# Substitutions in an antibody Fv against the exodeoxyribonuclease 7 small subunit

A histidine on a helix, flanked by acidic and aliphatic residues, marks this site on the exodeoxyribonuclease 7 small subunit from Myxococcia. All structures and effects on binding here are computed estimates, not measurements.

Target: MTAPDPALAPATDAAPRFEDLVGELEHIVAQLESGQLPLEKSLEAFERGMGLSKQAAAILDAAELKVEQLAGTATAPRTEPFDPR

Starting Fv: VH: QVQLVQSGAEVKKPGASVKVSCKASGYTSTDYSISWVRQAPGQGLEWMGVIFYESLELYAQKLQGRVTMTTDTSTSTAYMELRSLRSDDTAVYYCARLRRASFSVWGQGTTVTVSS VL: DIQMTQSPSSLSASVGDRVTITCRASEDVSSWLSWYQQKPGKAPKLLIYAASTLYTGVPSRFSGSGSGTDFTLTISSLQPEDFATYYCQQSRALFTFGQGTKLEIK

In silico complex, binder last:
């Protein structure tokens, strides 16, 4: 069995979107830290990194809300009728 | 599974331009980055540039001013245009998906021949 | 510009041999280093990324090591399908390929 690889995972070969965002963000930061980008491209890369950071934060916020909903569902009085939530 | 399919071979004269397309097919995320790499006959791989999903283009210094990389998300297609062609631009041009700082999926290559 | 120098430029080996190819960066690239295999007339294939992480589907006889400026690709027991050209590539500061190492059958 091969290690998980975003490009070749069996039935769900797409990497989770969060890990892809973090990976690209880490690479953009490395590019900026290298000092090899011209000023204009450094500003554009910084803007890209800020955008990736916002997207990653939004995913974390949504996951936190989902966890709160599941925790509330687990403590809700009783089984509901077959009404899906 | 992502596949990258490139446009067909081109024969150009010096001074002309070439535009190579790279279409993603199969199941894909809509947010991905494409790099372009070329290989002259009998030579090694040369990185040309990258376009990070519609927002940032970085080019090899040697090609600054002659190359433009773009994407069209509605068709899942990336483009590389090289202008003011010279005979030493004769090469196979590859597109590759950039992911985790590496090129995991490659197109089949497009041969561009520049001759007078 | 970070220059990537591979050693050797070519080598001959027999099936079953242990093969080592090295790659040296002119500046620290941390672990932002990948290895590729290319056969004539074909696009390159990713073998190793992040210096030592094996790409899915790549046989376990391939391994990568190193960080900073010195990196090694090792093939523990050479197979007939491994005769190819190998490239390293840094991705810390833009992207640079090594010049390639041609591995030929002895």
């Amino acid at each position: 069995m091969t290690a998980p690889d975003p490009a070749l995972a069996p039935a769900t070969d797409a990497a989770p979107r969060f890990e892809d965002l973090v990976g690209e963000l880490e690479h953009i930061v490395a590019q900026l830290e290298s000092g090899q980008l011209p000023l204009e491209k450094s500003l554009e890369a910084f803007e890209r990194g800020m955008g990736l950071s916002k997207q990653a934060a939004a995913i974390l916020d949504a996951a936190e809300l989902k966890v709160e909903q599941l925790a509330g569902t687990a403590t809700a009085p009783r089984t509901e009728p077959f009404d899906p939530r | 599974q992502v596949q990258l399919v490139q446009s067909g071979a081109e024969v150009k004269k010096p001074g002309a331009s070439v535009k190579v397309s790279c279409k993603a097919s199969g199941y894909t995320s809509t947010d991905y980055s494409i790099s372009w790499v070329r290989q002259a006959p009998g030579q090694g791989l040369e990185w040309m540039g990258v376009i990070f999903y519609e927002s940032l283009e970085l080019y090899a210094q040697k090609l600054q001013g002659r190359v433009t990389m773009t994407t069209d998300t509605s068709t899942s297609t990336a483009y590389m245009e090289l202008r003011s062609l010279r005979s030493d631009d004769t090469a196979v041009y590859y597109c590759a998906r950039l992911r985790r700082a590496s090129f995991s999926v490659w197109g089949q290559g497009t041969t561009v021949t520049v001759s007078s | 510009d970070i220059q990537m120098t591979q050693s050797p430029s070519s080598l001959s080996a027999s099936v079953g041999d242990r093969v080592t190819i090295t790659c040296r960066a002119s500046e620290d690239v941390s672990s932002w280093l990948s290895w590729y295999q290319q056969k004539p007339g074909k696009a390159p294939k990713l073998l190793i990324y992040a210096a030592s992480t094996l790409y899915t589907g790549v046989p376990s006889r391939f391994s990568g090591s190193g960080s900073g400026t010195d990196f090694t690709l090792t093939i523990s027991s050479l197979q007939p399908e491994d005769f190819a050209t190998y490239y390293c590539q840094q991705s810390r500061a833009l992207f640079t390929f090594g010049q390639g190492t041609k591995l030929e059958i002895k």

HC and LC denote the binder's heavy and light chains, each numbered sequentially; unprefixed residues belong to the target. Initially, HC Leu98, HC Ala101, LC Trp32 and LC Phe95 surround His27, while CDR-L3 backbone groups hydrogen-bond to Gln31. Each round modifies the working design, and only improvements are carried forward.

## Round 1

HC Y27T with HC L58P reduces predicted engagement relative to the starting design. HC Tyr27 has no stable contact, whereas HC Leu58 rests against Leu37 and Lys41. Proline may compromise that packing or constrain CDR-H2, but the variant cannot be placed reliably.

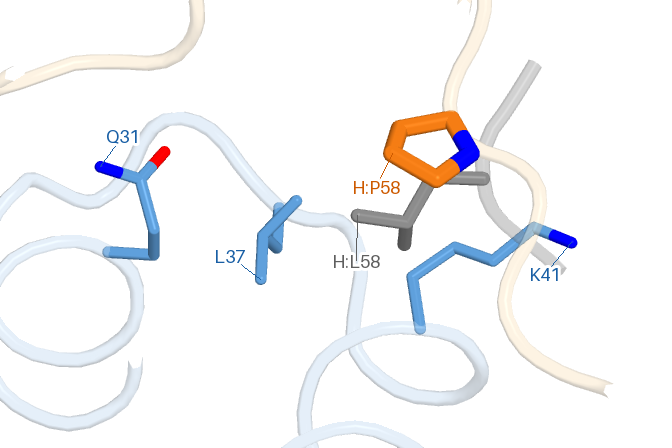
HC L58P near Gln31, Leu37 and Lys41, with the old side chain gray, the new one orange and target residues blue. Here and below, any dashes link polar atoms that lie close in one sampled model; a bond that most other predictions lack is treated as absent in the text.

## Round 2

With HC S55M and LC F95I, computed affinity declines sharply. HC Ser55 only grazes Glu44 and Arg48, while LC Phe95 packs against His27. No dependable pose emerges; either the added methionine bulk or the lost aromatic ring could be responsible.

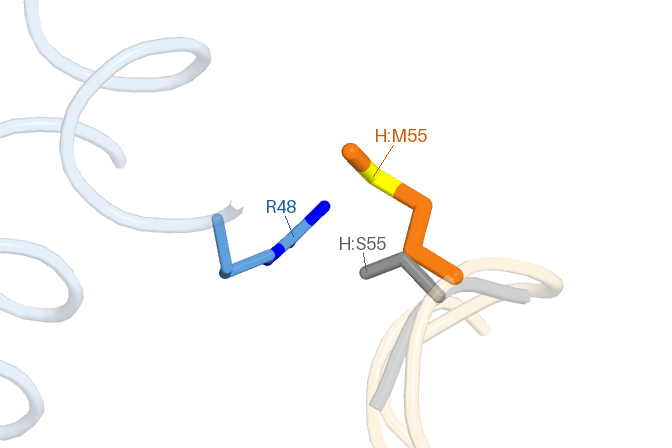
HC S55M near Arg48, with the variant superimposed on the earlier pose.

## Round 3

With HC L58N and LC R92W in place, the Fv is expected to bind far worse. Asparagine puts a polar amide where leucine meets Leu37 and Lys41, and tryptophan enlarges a residue whose backbone bonds to Gln31. The new arrangement is too uncertain to show which matters.

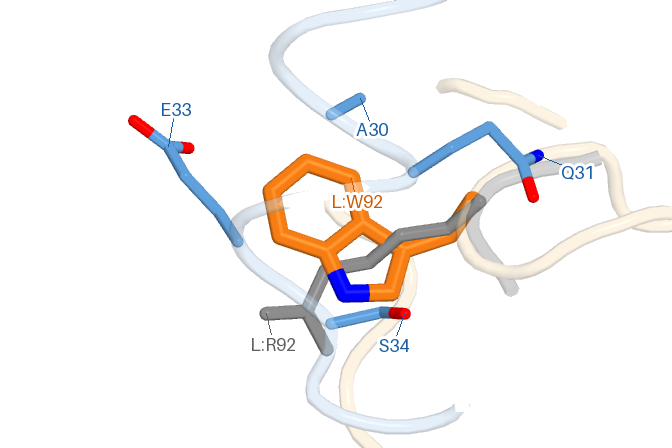
LC R92W near Ala30, Gln31, Glu33 and Ser34, overlaid on the earlier pose.

## Round 4

The binder with HC Y27F and HC F52L is a weaker predicted hit. HC position 27 still lacks stable contacts, and HC Leu52 loses the phenylalanine's packing against Ile28, perhaps through shorter reach. The pose shifts: HC Tyr53 gains contacts with Glu24 and Arg48, but HC Leu98 leaves His27.

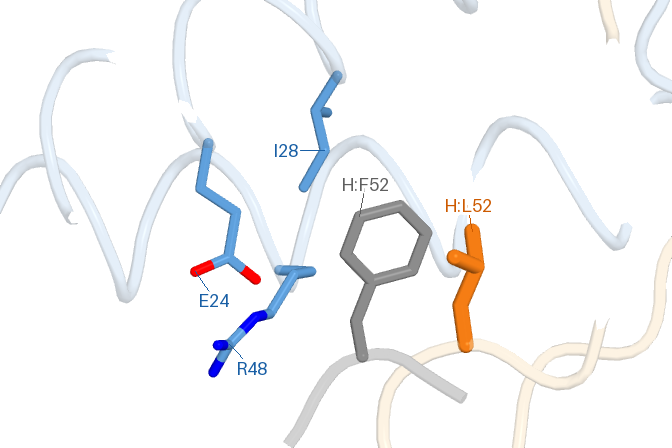
HC F52L near Glu24, Ile28 and Arg48.

## Round 5

Carrying LC T56S and LC L94V, the Fv is predicted to be a weaker binder. LC Thr56 merely brushes Asp5, whereas the LC Leu94 backbone bonds to Gln31. Beta-branched valine might disturb that geometry, although no reliable structure supports this.

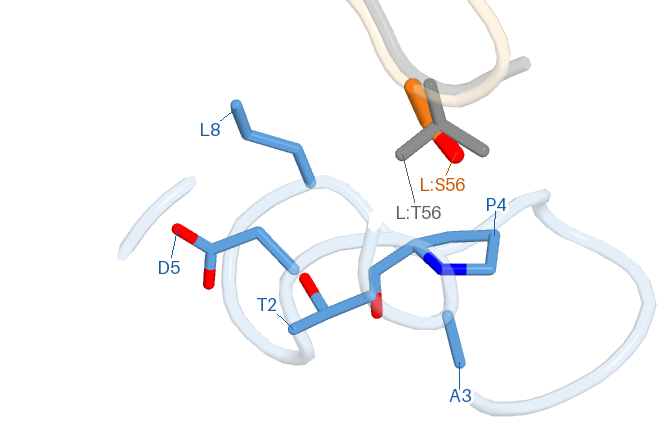
LC T56S near Pro4, Asp5 and Leu8.

## Round 6

HC D31S with HC F52Y improves modelled engagement, and this variant becomes the working design. Serine gives up the aspartate's salt bridge to Arg48 but removes a negative charge close to Glu24. HC Tyr52 retains packing against Ile28 and also reaches Arg48, as the pose shifts and HC Leu98 loses His27. Reduced repulsion and broader aromatic contact may both contribute.

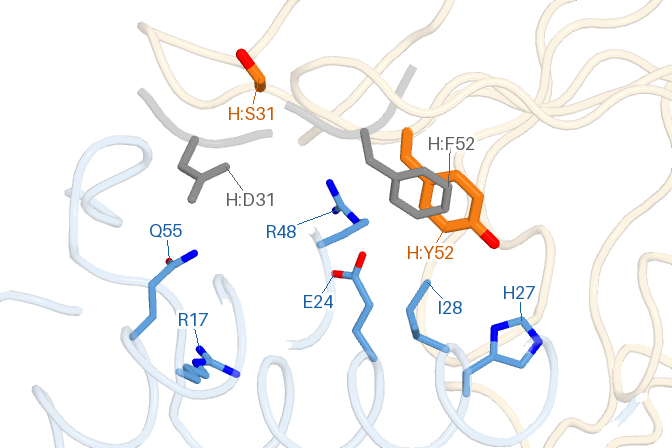
HC F52Y and HC D31S near Glu24, His27, Ile28 and Arg48.

## Round 7

With HC L56G and LC S91L, computed affinity declines. Glycine removes the side chain covering Glu44 and Ala45, and LC Leu91 keeps the backbone bond to His27 but not to Gln31. In the shifted pose, HC Tyr52 trades Ile28 for a bond to Gln31, which LC Leu94 releases. New packing of HC Leu98 against His27 and LC Arg92 against Ala30 apparently fails to compensate.

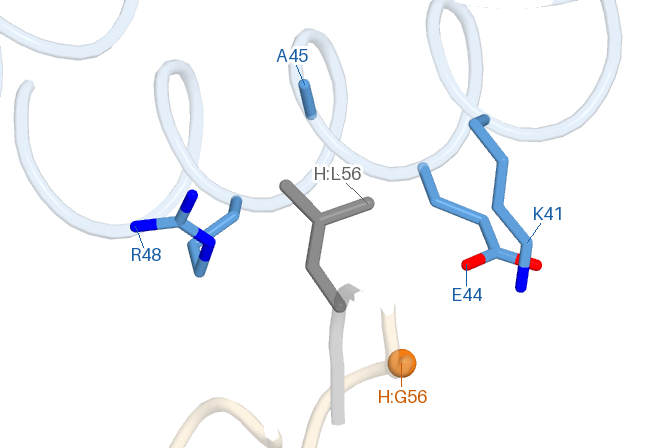
HC L56G near Lys41, Glu44, Ala45 and Arg48.

## Round 8

With LC R92Y and LC A93G in place, the Fv is expected to bind better, and both are retained. LC Tyr92 maintains backbone bonding to Gln31 and adds packing against Ala30 and Ser34, small residues that plausibly accommodate a flat ring. LC Gly93 exchanges alanine's contact with Gln36 for a backbone bond to Gln31, perhaps aided by its flexibility.

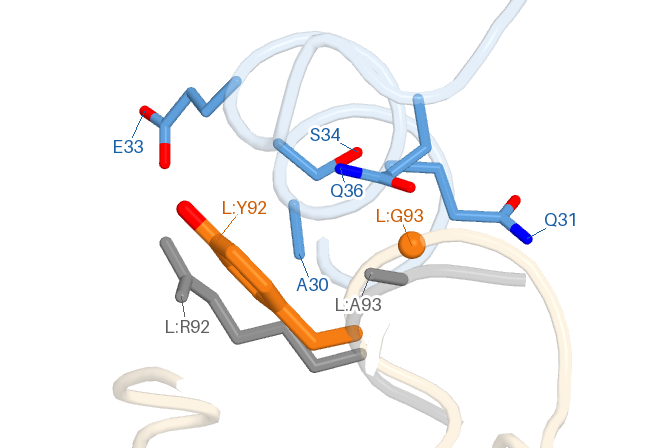
LC R92Y and LC A93G near Ala30, Gln31, Ser34 and Gln36.

## Round 9

The binder with LC L94R and LC F95N is a much weaker predicted hit. Beforehand, LC Leu94 lightly contacts Gln36 and Leu37, and LC Phe95 lies against His27. The variant has no trustworthy pose, but making both residues polar probably sacrifices useful hydrophobic surface.

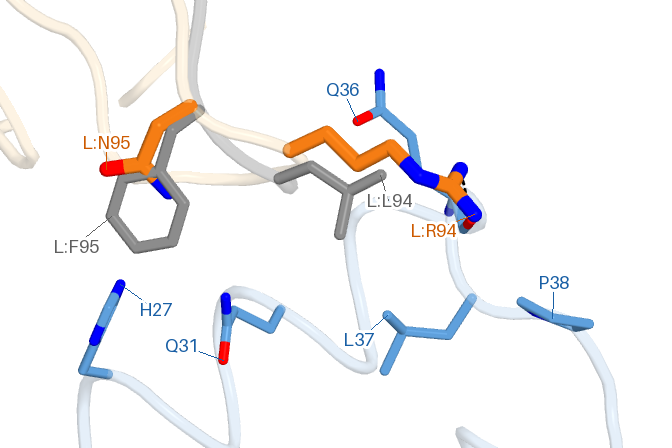
LC L94R and LC F95N near His27, Gln31, Gln36 and Leu37.

## Round 10

Carrying HC E54Q and HC R99G, the Fv is modelled as a weaker binder. Neither new residue holds a contact. HC Glu54 only skims Arg48, whereas HC Arg99 forms a salt bridge with Asp20, whose loss may outweigh relief from the like charge of nearby Arg17.

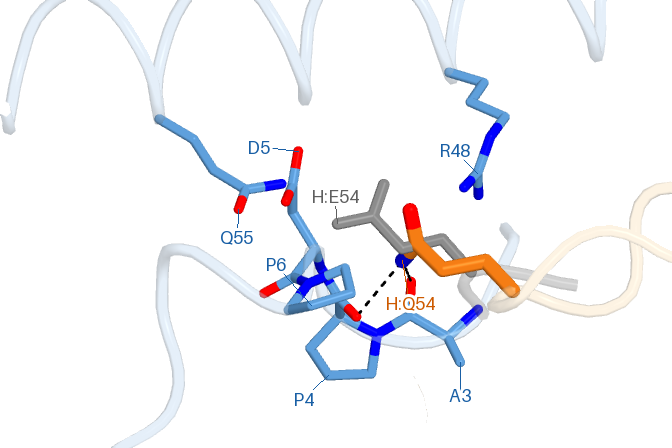
HC E54Q near Asp5, Arg48 and Gln55.

## Round 11

HC Y27F with HC S29L leaves predicted engagement comparable, so neither is kept. HC position 27 has no stable contact with either ring, and leucine loses only the serine's marginal contact with Thr12, consistent with peripheral roles.

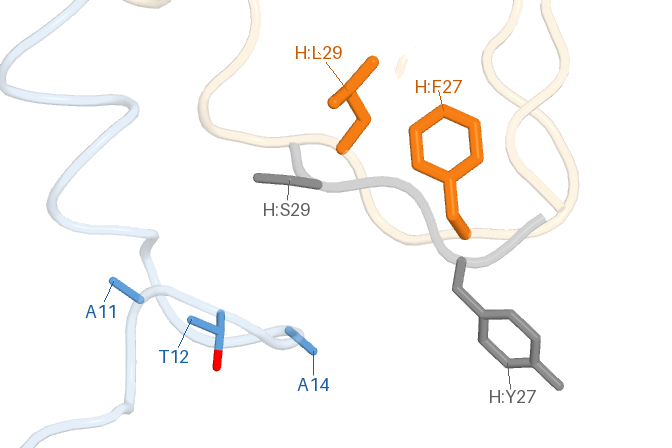
HC Y27F and HC S29L near Ala11, Thr12 and Ala14.

## Round 12

With HC S29H and HC T30S, computed affinity is on par with the working design, which stands. Glancing contacts move from Thr12 to Asp20 at HC position 29, and from Asp13 to Ala14 and Pro16 at HC position 30. Neither residue gains a firm hold.

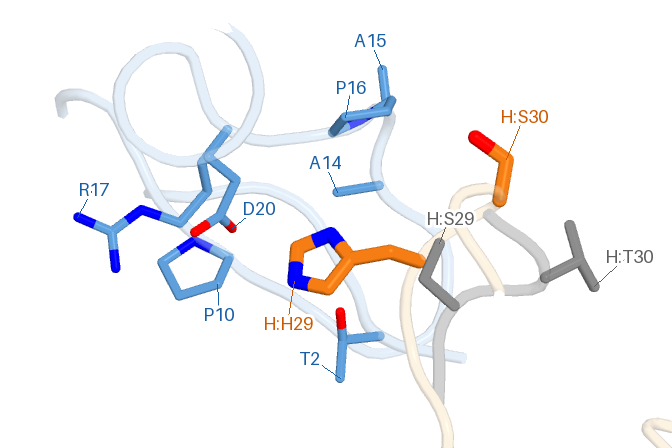
HC S29H and HC T30S near Ala14, Pro16 and Asp20.

## Round 13

With HC R99Q and LC G93Q in place, the Fv is expected to bind far worse. Neutral HC Gln99 cannot preserve the salt bridge to Asp20, and LC Gln93 may crowd the turn that bonds to Gln31. Both explanations are tentative because the variant's placement is unresolved.

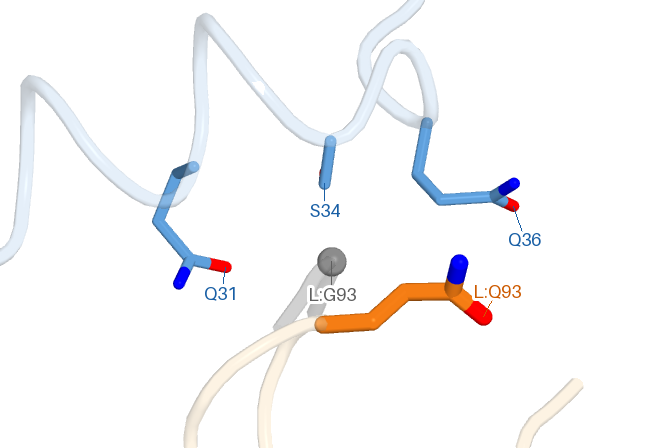
LC G93Q near Gln31, Ser34 and Gln36.

## Round 14

The binder with HC S33H and LC W32L is a weaker predicted hit. HC His33 bonds to and packs against Glu24, which serine only grazes. However, LC Leu32 scarcely reaches His27 and Ala30, where tryptophan covers both plus Glu26, and HC Tyr52 loses Ile28. The lost packing seems to outweigh the new bond.

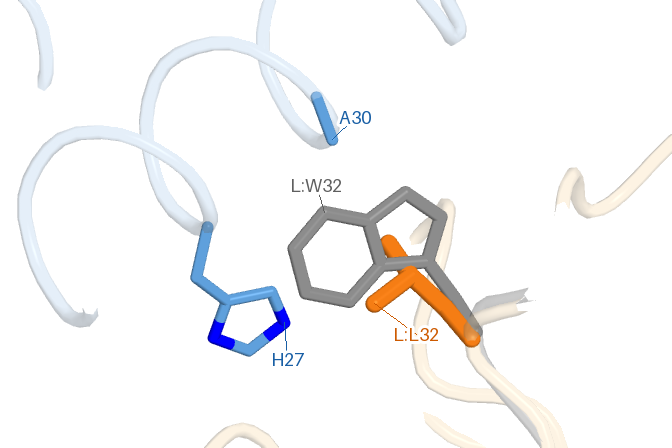
LC W32L near His27 and Ala30, with the earlier binder superimposed on the new pose.

## Round 15

Carrying HC T30R and LC G93Q, the Fv is predicted to be a much weaker binder. HC Thr30 only brushes Asp13, while the LC Gly93 backbone bonds to Gln31; their replacements cannot be located reliably. A second large decline with LC G93Q casts suspicion on it, although it is never tested alone.

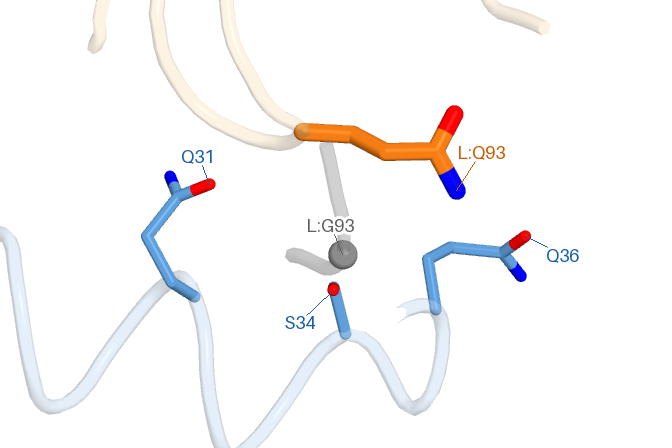
LC G93Q beside Gln31, Ser34 and Gln36.

## Round 16

HC E54A with HC S55G improves modelled engagement, and both are retained. Where glutamate only skims Arg48, HC Ala54 makes backbone bonds to Glu24 and Arg48 and packs against Leu52. HC Gly55 lightly meets Glu44 and Arg48, where serine has no stable contact. HC Ser33 now bonds to Glu24, and HC Tyr52 exchanges Arg48 for Glu24 packing and a bond to His27. A smaller, uncharged loop tip may allow closer approach.

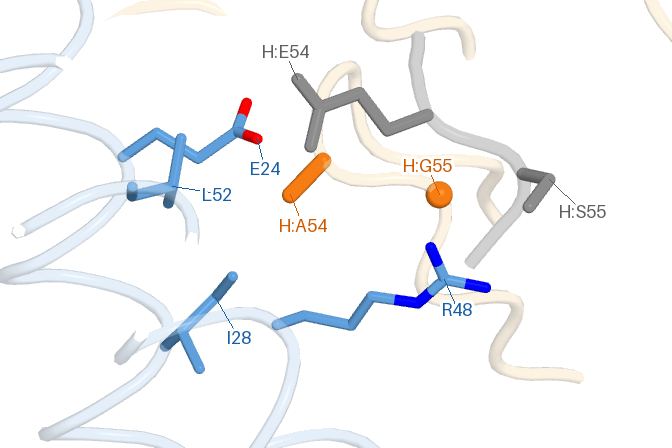
HC E54A and HC S55G near Glu24, Ile28, Arg48 and Leu52, with the earlier binder overlaid on the new pose.

## Final design

The best design combines HC D31S, F52Y, E54A and S55G with LC R92Y and A93G. It is predicted to bind far better than the starting Fv, with a confidently modelled interface.

Final Fv: VH: QVQLVQSGAEVKKPGASVKVSCKASGYTSTSYSISWVRQAPGQGLEWMGVIYYAGLELYAQKLQGRVTMTTDTSTSTAYMELRSLRSDDTAVYYCARLRRASFSVWGQGTTVTVSS VL: DIQMTQSPSSLSASVGDRVTITCRASEDVSSWLSWYQQKPGKAPKLLIYAASTLYTGVPSRFSGSGSGTDFTLTISSLQPEDFATYYCQQSYGLFTFGQGTKLEIK

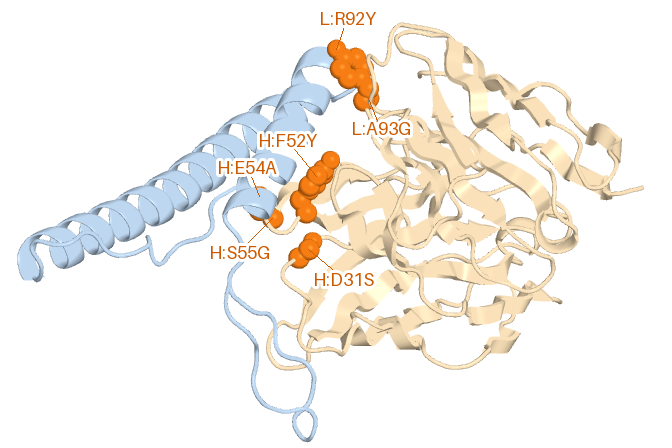
The final complex, with the target pale blue, the binder pale orange and substituted side chains as orange spheres.

## What the target wants

The predictions favor aromatic rings around His27, at HC position 52 and LC positions 32 and 95, plus LC Tyr92 over Ala30 and Ser34. They also favor leucines at HC positions 56 and 58, against Ala45 and Leu37 respectively, and HC Arg99 opposite Asp20. Small residues at HC positions 54 and 55 and LC position 93 appear to help backbone groups reach Glu24, Arg48 and Gln31.

Features to avoid appear to be negative charge near Glu24, bulk at LC position 93, and smaller or nonaromatic replacements for the interface rings. Because substitutions come in pairs, each preference remains an inference.